# A nanobody against the helical face of TCHQD

The surface that this nanobody covers on TCHQD, a glutathione S-transferase from Arabidopsis thaliana, is mostly helical, with a short strand and some loop residues alongside. It mixes acidic, basic and nonpolar side chains.

Target sequence: MQLYHHPYSIDSQRVRLALEEKGIDYTSYHVNPITGKHMDPSFFRMNPNAKLPVFRNGSHIILDTIEIIEYLERIAEVSSGIEDATFNREVVEWMRKIREWESKLFTLAHIPDNRRLYVSKFLRMVVIARMAESPDLASAYHRKLREAYDTEDKLKDPGALRRSKDHLLRLLDEVETKLEGTTYLAGNEFSMADVMLIPVLARLSLLDLEEEYISSRKNLAEYWALVRRRPSYKKVIGRYFNGWRKYATLVKTWMFVRVRSLLRKY

Starting nanobody (VHH): QVQLQESGGGLVQPGGSLRLSCAASGFTFSSYAMSWVRQAPGEGREWVSSISSSGGTTYYADSVKGRFTIARDNVKNTLYLLMDSLKSDDTAVYYCARDYRYTGSYKPYFDYWGQGTQVTVSS

Modelled complex:
């Protein structure tokens, strides 16, 4: 089993948490989307949406985060000798609800415009170069270029940003209420609903927003402390959010983008 | 309001072909696995085929495997069933059903159904 992902991608973290909690062995391939490596033609042919993560088991490729998680649920059930896949309705409802929140727009809104635009320009030049190199993929690359412009337009819309923040606040209020009666999101046992939520909380921590969104909610704050003690969290998220690795990743990414831009080698 | 509306049924001779369609509205179609289920006169409902939310994975009942093809168009919000080499045993009302989950299965979790379209295989 192979996973193409990045340690700071929310959906990548969701799939890796699921793999670790289920004890499923996999080969990890890091693909940094800020460097444009996800736009390389070989990767793009396998994944024409150029989104992470990409899960592969032999010839079977799954691109959707929740489809990957449900696939992993079935594999775990078969391995345990359980023939019927029983997926808790409450778990699926939480997974769908958490997915609906637009994390990309929220994250980009918290990055300084000059840095965001510099990286955005670099990535557009990478796409243009790939279109010239691989004419058979040009239509798909053009679609990615259009998506990039659409995202920039949304970032200029204060209403869209406000709606994303309001959506997150409503979601966290619902979680706060649920956690009053249960240890985990879908009950007293850890589930794939928690796997969907934990990377959202980790993103808030990464953006220095814990006080505003997490600490202000007593039950959520206790939950956040609890889930960070899990071995899966430490391996998938905690390892990459502490100090030196975060700093090293930023420096490497910035150097790569800067050097490639100066040399015009996209 | 979740709505599923089947079409494309009709009368066909044995060995013939039909293409069923199901127009979906009132929900994010691409977020759900979808299934075809049929019901012959006087019988219970029989699962026919399922397709994952992305369309990447398909499942078929043994009775239709190799003859039927399930497909979806997530841009047009439409589910399809291409039926070839039809037999008299295939005579039934065919229903489009939404799976509660993202992945299809041989034991799907249906929460919404269409009205059905009649398929009759008769000489």

Every structure here is computed, and every effect on binding is a prediction rather than a measurement. Residues are numbered sequentially along each chain, not by an antibody scheme. A script chooses the substitutions, all in the binder, and each design is built on and compared with the best so far, called the reference. The first reference is the starting nanobody, which has no reliable placement on the target.

## The binding loops and the target helices

Design 1 changes Ser31 to Glu in CDR1 and Ser54 to Arg in CDR2. Neither serine has contacts that can be trusted. The predicted binding is just as poor as before, and the placement stays uncertain, so there is little to learn about either charge. The start remains the reference.

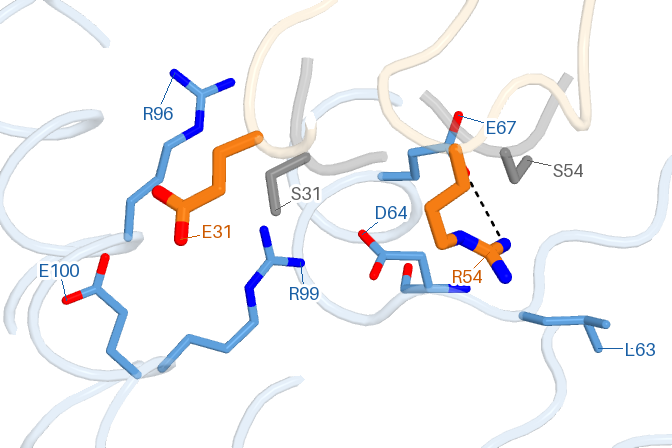
Ser31 to Glu and Ser54 to Arg near target Asp64, Glu67, Arg96 and Arg99, with old side chains gray, new ones orange and target residues blue. Throughout, dashed lines are the polar contacts of just the one model drawn; the text follows the consensus of the predictions, so the two can differ.

Design 2 changes Thr103 to Ser in CDR3, again with no dependable contacts to start from. It is predicted to bind far better and becomes the reference. The nanobody now has a defined pose, with Ser103 resting against target Glu70 and hydrogen bonding to it through backbone and side chain. Serine keeps threonine's hydroxyl but lacks its methyl group, which may help this version of the loop settle against the helix.

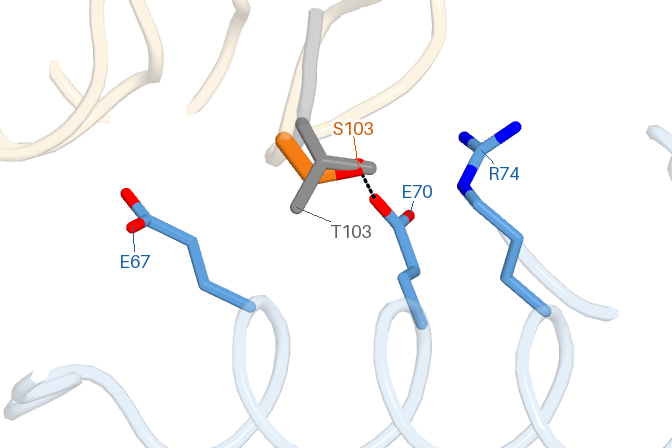
Thr103 to Ser beside target Glu67, Glu70 and Arg74.

Design 3 combines Thr57 to Ser, Ser103 back to Thr, and Ser105 to Tyr. In the reference, Thr57 grazes target His60, Ser103 holds target Glu70, and Ser105 just reaches target Arg74. The set is predicted to be harmless, with no gain, and is not kept. Thr103 retains the bonds to target Glu70, while binder Tyr105 and Tyr106 lie against target Arg74. Threonine can therefore fit at 103, perhaps because the added aromatic packing compensates.

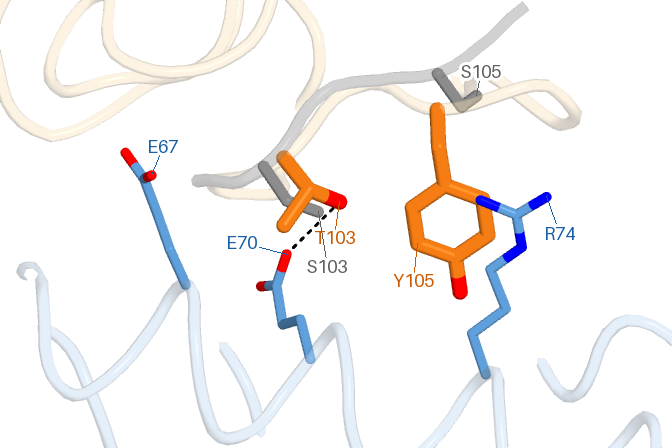
Ser103 to Thr and Ser105 to Tyr with target Glu67, Glu70 and Arg74.

## Around target Arg96

Design 4 pairs Ser31 to Asp with Thr57 to Ser. Ser31 sits against target Arg96 and makes a backbone hydrogen bond to it, while Thr57 only brushes target His60. Predicted binding is far worse, and no reliable pose remains. Since Ser57 is tolerated in design 3, suspicion falls on Asp31, though it is not tested alone. A nearby arginine evidently does not guarantee that an acid will fit.

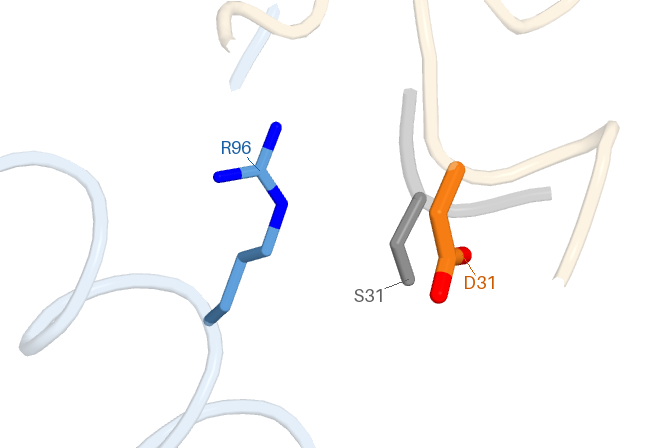
Ser31 to Asp next to target Arg96.

In design 5, Tyr102 to Trp accompanies Thr57 to Ser. Position 57 has only its faint touch on target His60, but Tyr102 nestles among target Ile66, Val92 and Arg96, with its backbone bonded to target Glu70. The pair is predicted to be very harmful, and the nanobody loses its defined placement. The likelier cause is tryptophan's fused ring system, which may be too bulky for the space that tyrosine fills.

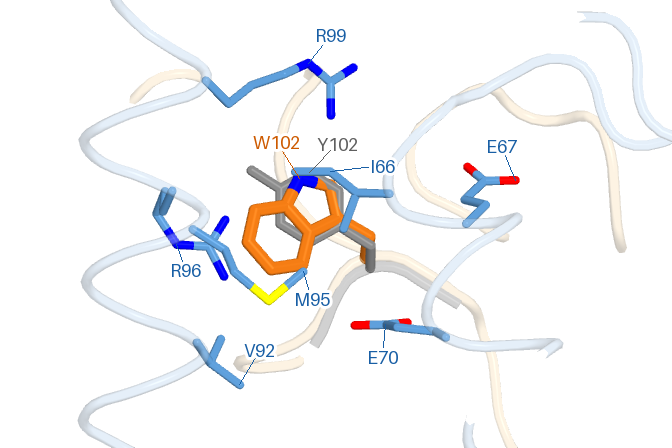
Tyr102 to Trp among target Ile66, Glu70, Val92, Met95 and Arg96.

Design 6 changes only Tyr32 to Asp, replacing a ring that lies against target Arg96. It is predicted to bind far worse. No trustworthy pose survives, and here the loss belongs to a single substitution. An aromatic ring offers arginine a broad, flat surface, which a short carboxylate probably cannot replace despite its opposite charge.

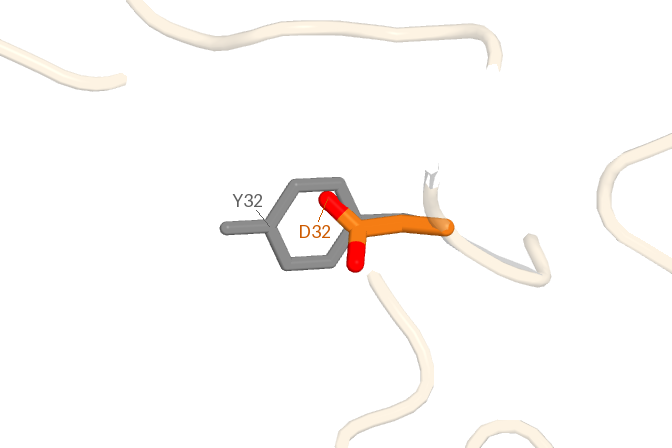
Tyr32 to Asp, with the old binder laid onto the new pose and no target residue near enough to draw.

## CDR3 between target Arg74 and Arg89

Design 7 makes Thr57 to Ser and Ser105 to Trp, where the old residues skim target His60 and Arg74, respectively. The combination is predicted to be slightly helpful and becomes the reference. Trp105 lies against target Tyr71 and Arg74, binder Tyr106 also meets that arginine, and Ser57 has no lasting contact. The added aromatic surface is a plausible source of the small gain.

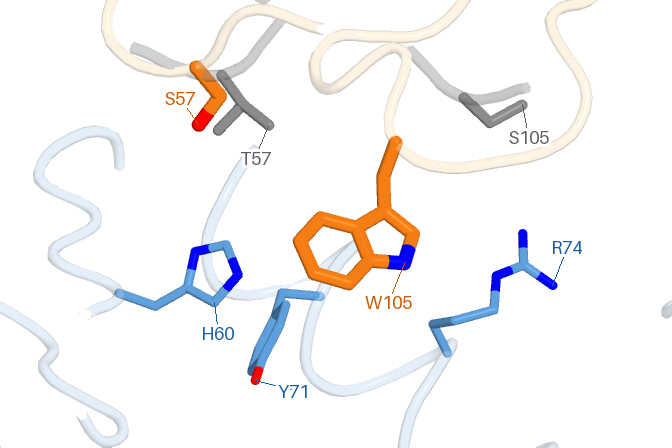
Ser105 to Trp and Thr57 to Ser with target His60, Tyr71 and Arg74.

Design 8 exchanges aromatic rings: Tyr100 to Trp, Tyr102 to Phe and Tyr106 to Trp. Binder Tyr100 touches target Arg89 and Val92 and bonds through its backbone to target Arg96. Tyr102 occupies its site by target Ile66, and Tyr106 rests on target Arg74. This design is predicted to bind worse. Trp100 adds target Asn88, Phe102 adds target Glu70 and Met95, and Trp106 stays on the arginine, but binder Ser103 loses its packing and side-chain bond to target Glu70. That loss may outweigh the additions, although no one substitution can be blamed.

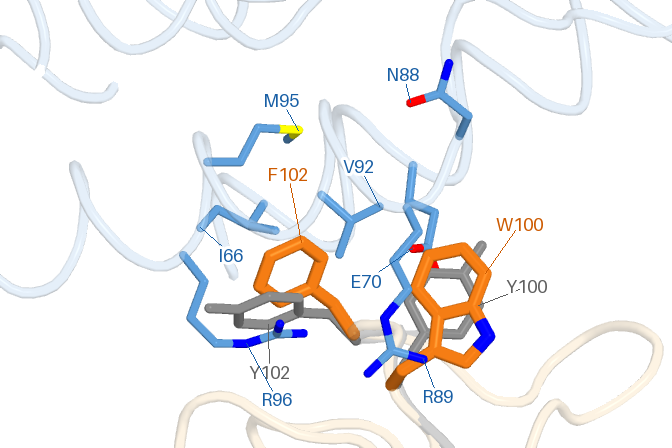
Tyr102 to Phe and Tyr100 to Trp among target Ile66, Glu70, Arg89, Val92 and Arg96.

Design 9 changes Ser35 to Asn and Tyr112 to Ser, neither of which has a persistent target contact. The prediction is that the pair is probably harmful, so it is dropped. The new residues also stay off the target, yet binder Tyr102 loses target Val92, and binder Asp111 loses its salt bridge to target Arg89. An indirect shift in CDR3 could account for this.

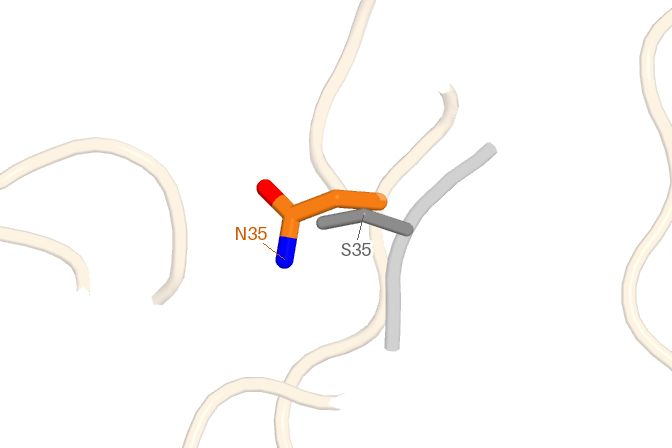
Ser35 to Asn, with no target residue close enough to show.

Design 10 brings Tyr106 to Trp together with Tyr109 to Asp. Tyr106 leans on target Arg74, whereas Tyr109 hardly reaches target Ala85. Predicted binding improves, and both substitutions carry forward. Trp106 spans target Arg74 and Glu77, and binder Lys107 gains a salt bridge to that glutamate. Asp109 takes over the salt bridge to target Arg89 from binder Asp111. Broader packing and the rearranged charge pairs may both contribute.

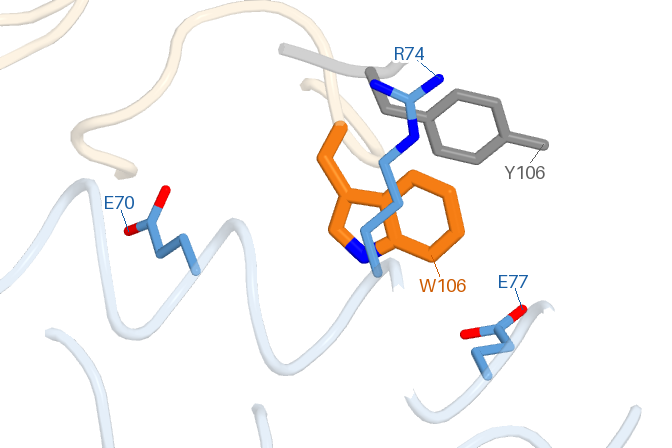
Tyr106 to Trp beside target Glu70, Arg74 and Glu77.

## The target strand and the neighboring helices

Design 11 changes Ser57 to His and Tyr100 to Trp. Ser57 is free of steady contacts, while Tyr100 lies on target Arg89 and Val92 with its backbone bonded to target Arg96. The result is predicted to bind better and becomes the reference. His57 reaches the target strand, touching His60 and Ile62 and hydrogen bonding to the backbone of Ile61. Trp100 keeps the tyrosine's contacts and adds target Asn88. Either extension could explain the gain, and Trp100 is clearly acceptable in this setting despite design 8.

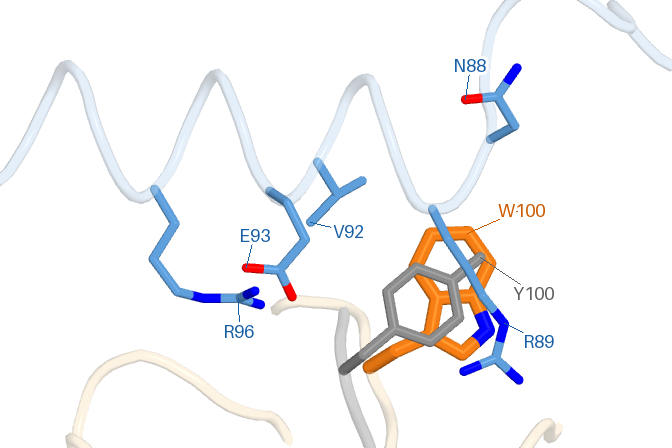
Tyr100 to Trp with target Asn88, Arg89, Val92 and Arg96.

Design 12 makes Trp105 to Tyr and Asp109 to Glu. In the current reference, Trp105 no longer holds a steady contact, and Asp109 pairs with target Arg89. Together the substitutions are predicted to be harmful. Neither new residue engages the target consistently. The longer glutamate keeps the charge but loses the salt bridge, which might matter in this version of the loop, though its effect cannot be separated from that of Tyr105.

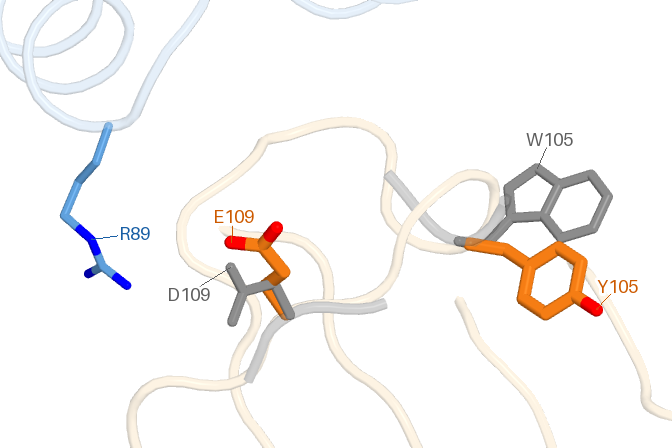
Trp105 to Tyr and Asp109 to Glu, shown with target Arg89.

Design 13 couples Trp105 to Tyr with His57 to Thr, replacing the unengaged tryptophan and the histidine on the target strand. Predicted binding is about the same, and the reference stands. Thr57 merely grazes target Glu67, and Tyr105 finds no regular partner. The contacts do not explain why leaving the strand costs so little, which cautions against crediting His57 alone for design 11.

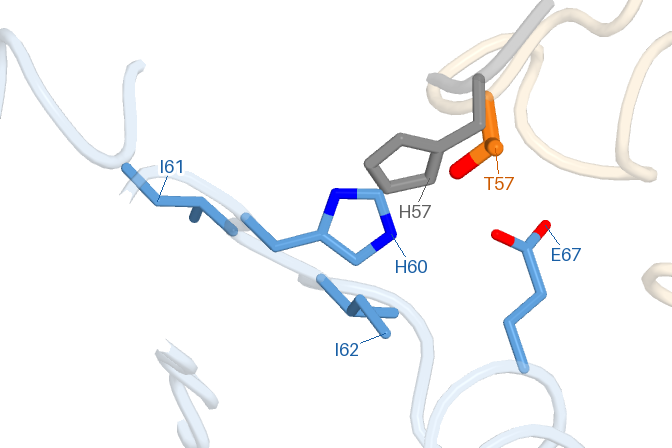
His57 to Thr near target His60, Ile61, Ile62 and Glu67.

Design 14 changes Ser53 to His and Tyr102 to Asp. Ser53 hydrogen bonds to target Glu67 through backbone and side chain, and Tyr102 covers target Ile66, Val92 and Arg96. This design is predicted to bind far worse. His53 bonds to target Asp64, Glu67 and Arg99, but Asp102 gives up the ring's packing and puts a negative charge near target Glu67. Binder Ser54 also loses its backbone bond to that glutamate. Repulsion and lost nonpolar contact probably outweigh the new polar bonds, although His53 may share the blame.

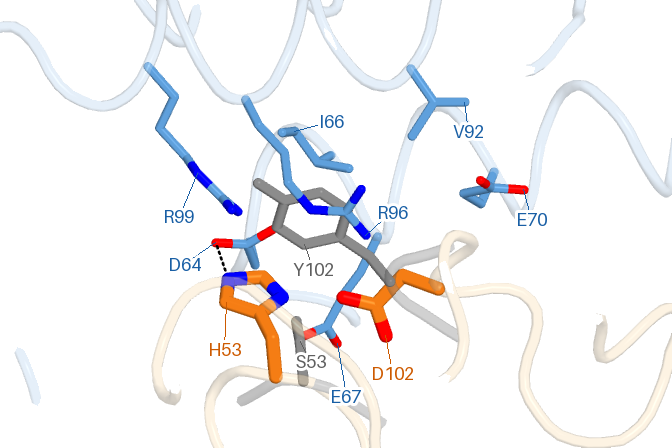
Tyr102 to Asp and Ser53 to His among target Asp64, Ile66, Glu67, Val92, Arg96 and Arg99.

Design 15 joins Gly104 to Asn with Trp105 to Tyr. Gly104 lightly touches target Glu70, and Trp105 has no stable partner. The pair is predicted to be helpful and carries forward. Asn104 makes no lasting contact itself, but Tyr105 now lies among target His60, Glu70, Tyr71 and Arg74, hydrogen bonding to the histidine and, through its backbone, to the arginine. Binder Trp106 also gains target Phe87, and binder Thr28 bonds to target Glu100. Because Tyr105 is unengaged in designs 12 and 13, replacing the flexible glycine may favor a loop shape that presents the ring to the target.

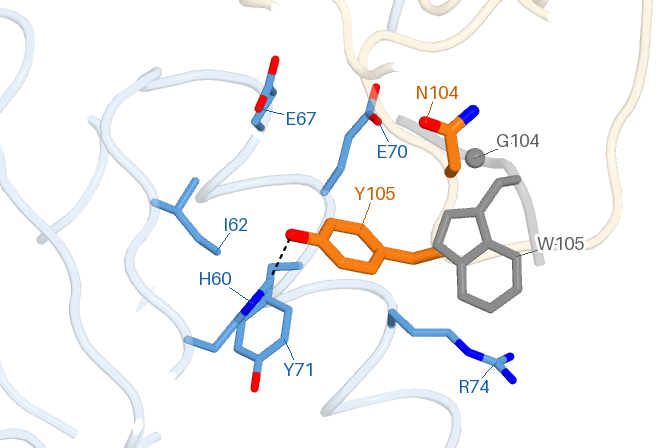
Gly104 to Asn and Trp105 to Tyr near target His60, Glu70, Tyr71 and Arg74, with the old binder laid onto the new pose.

Design 16 changes only His57 to Ile. The histidine touches target His60 and Ile62 and bonds to the backbone of target Ile61. Binding is predicted to be worse. Ile57 keeps just the contact with target His60, and hydrogen bonds from binder Thr28, Ser52 and Tyr105 disappear. Since threonine is tolerated in design 13, the missing strand bond is unlikely to be the whole reason. A larger, wholly nonpolar branched side chain may disturb its polar neighbors.

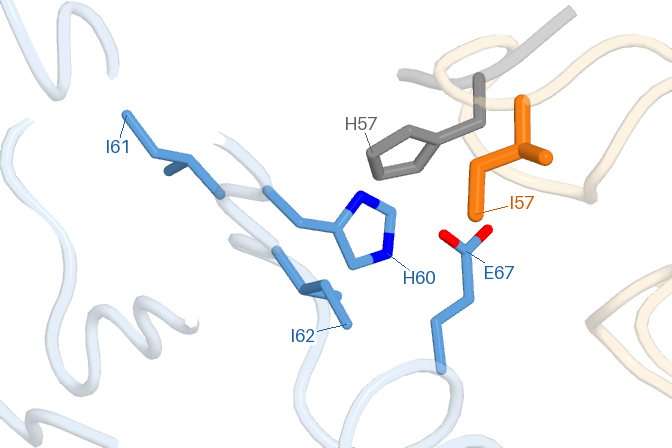
His57 to Ile beside target His60, Ile61, Ile62 and Glu67.

## The charged surface at target Arg89 and Glu77

Design 17 combines Ser35 to Asn, Asp109 to Glu and Tyr112 to Ser. Of the old residues, only Asp109 engages the target, through its salt bridge to Arg89. The set is predicted to be harmless but brings no improvement and is not kept. None of the new residues holds a contact, and binder Tyr105 loses its packing against target Glu70. These substitutions fare less well in designs 9 and 12, a difference the contacts leave unexplained. The salt bridge appears dispensable here.

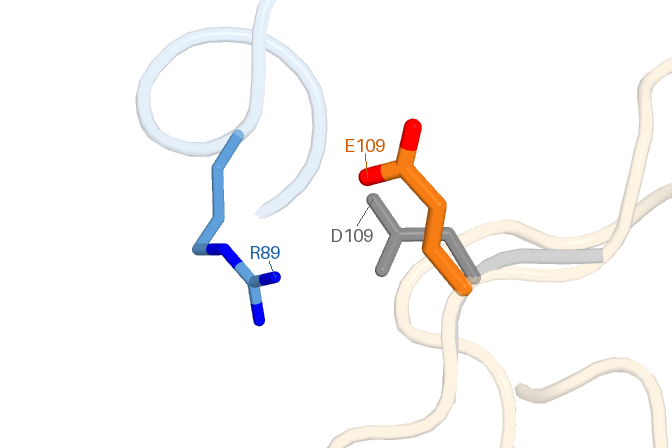
Asp109 to Glu near target Arg89.

Design 18 changes Trp106 to His. The tryptophan spreads across target Glu70, Glu73, Arg74 and Phe87 and hydrogen bonds to target Glu77. Predicted binding is essentially unchanged, so the reference stays. His106 keeps the contacts with target Glu73 and Arg74 and the bond to Glu77, while binder Asp111 replaces Asp109 opposite target Arg89. A smaller ring that can still hydrogen bond seems sufficient.

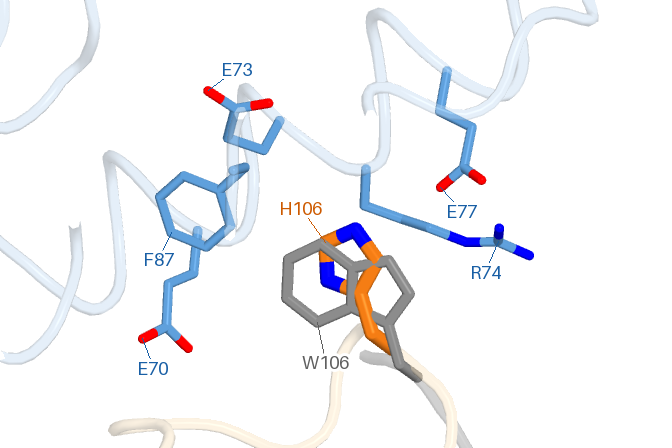
Trp106 to His with target Glu70, Glu73, Arg74, Glu77 and Phe87.

## The whole interface

Design 15 is the best overall, with a confidently modelled interface and far better predicted binding than the start. It carries Thr57 to His, Tyr100 to Trp, Thr103 to Ser, Gly104 to Asn, Ser105 to Tyr, Tyr106 to Trp and Tyr109 to Asp.

Final sequence: QVQLQESGGGLVQPGGSLRLSCAASGFTFSSYAMSWVRQAPGEGREWVSSISSSGGHTYYADSVKGRFTIARDNVKNTLYLLMDSLKSDDTAVYYCARDWRYSNYWKPDFDYWGQGTQVTVSS

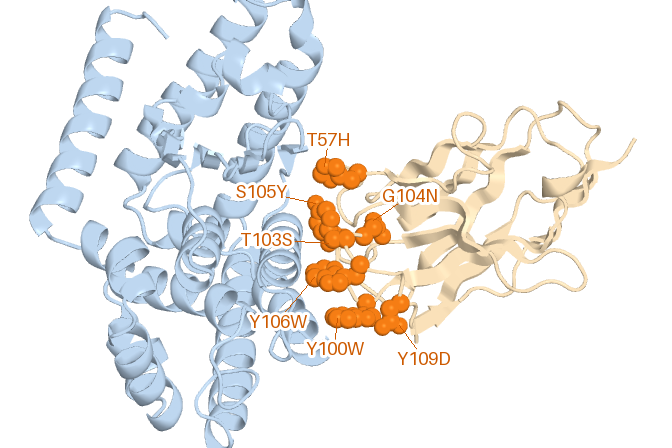
The final complex, with the target pale blue, the binder pale orange and side chains that differ from the start as orange spheres.

The predictions favor a binder that meets the target's Glu67 and Glu70 with small hydroxyl side chains and backbone hydrogen bonds. Binder Ser52, Ser53 and Ser54 serve the first glutamate, and Ser103 and the backbone of Tyr102 serve the second. Around target Ile66, Val92 and Arg96, the favored side chains are aromatic: tyrosine at binder positions 32 and 102, and tryptophan or tyrosine at 100, with a small serine at 31.

Near target His60 and Arg74, the predictions favor binder Tyr105 together with Asn104, followed by a hydrogen-bonding ring, tryptophan or histidine, at 106. Binder position 57 suits histidine and tolerates a small polar residue. Aspartate at 109 can pair with target Arg89, although that bridge is not always needed.

The predictions argue against an acid at binder position 32 and isoleucine at 57, each tested alone. Combined substitutions also warn against acids at 31 and 102, tryptophan at 102, and changes that loosen the hold of binder Ser103 on target Glu70.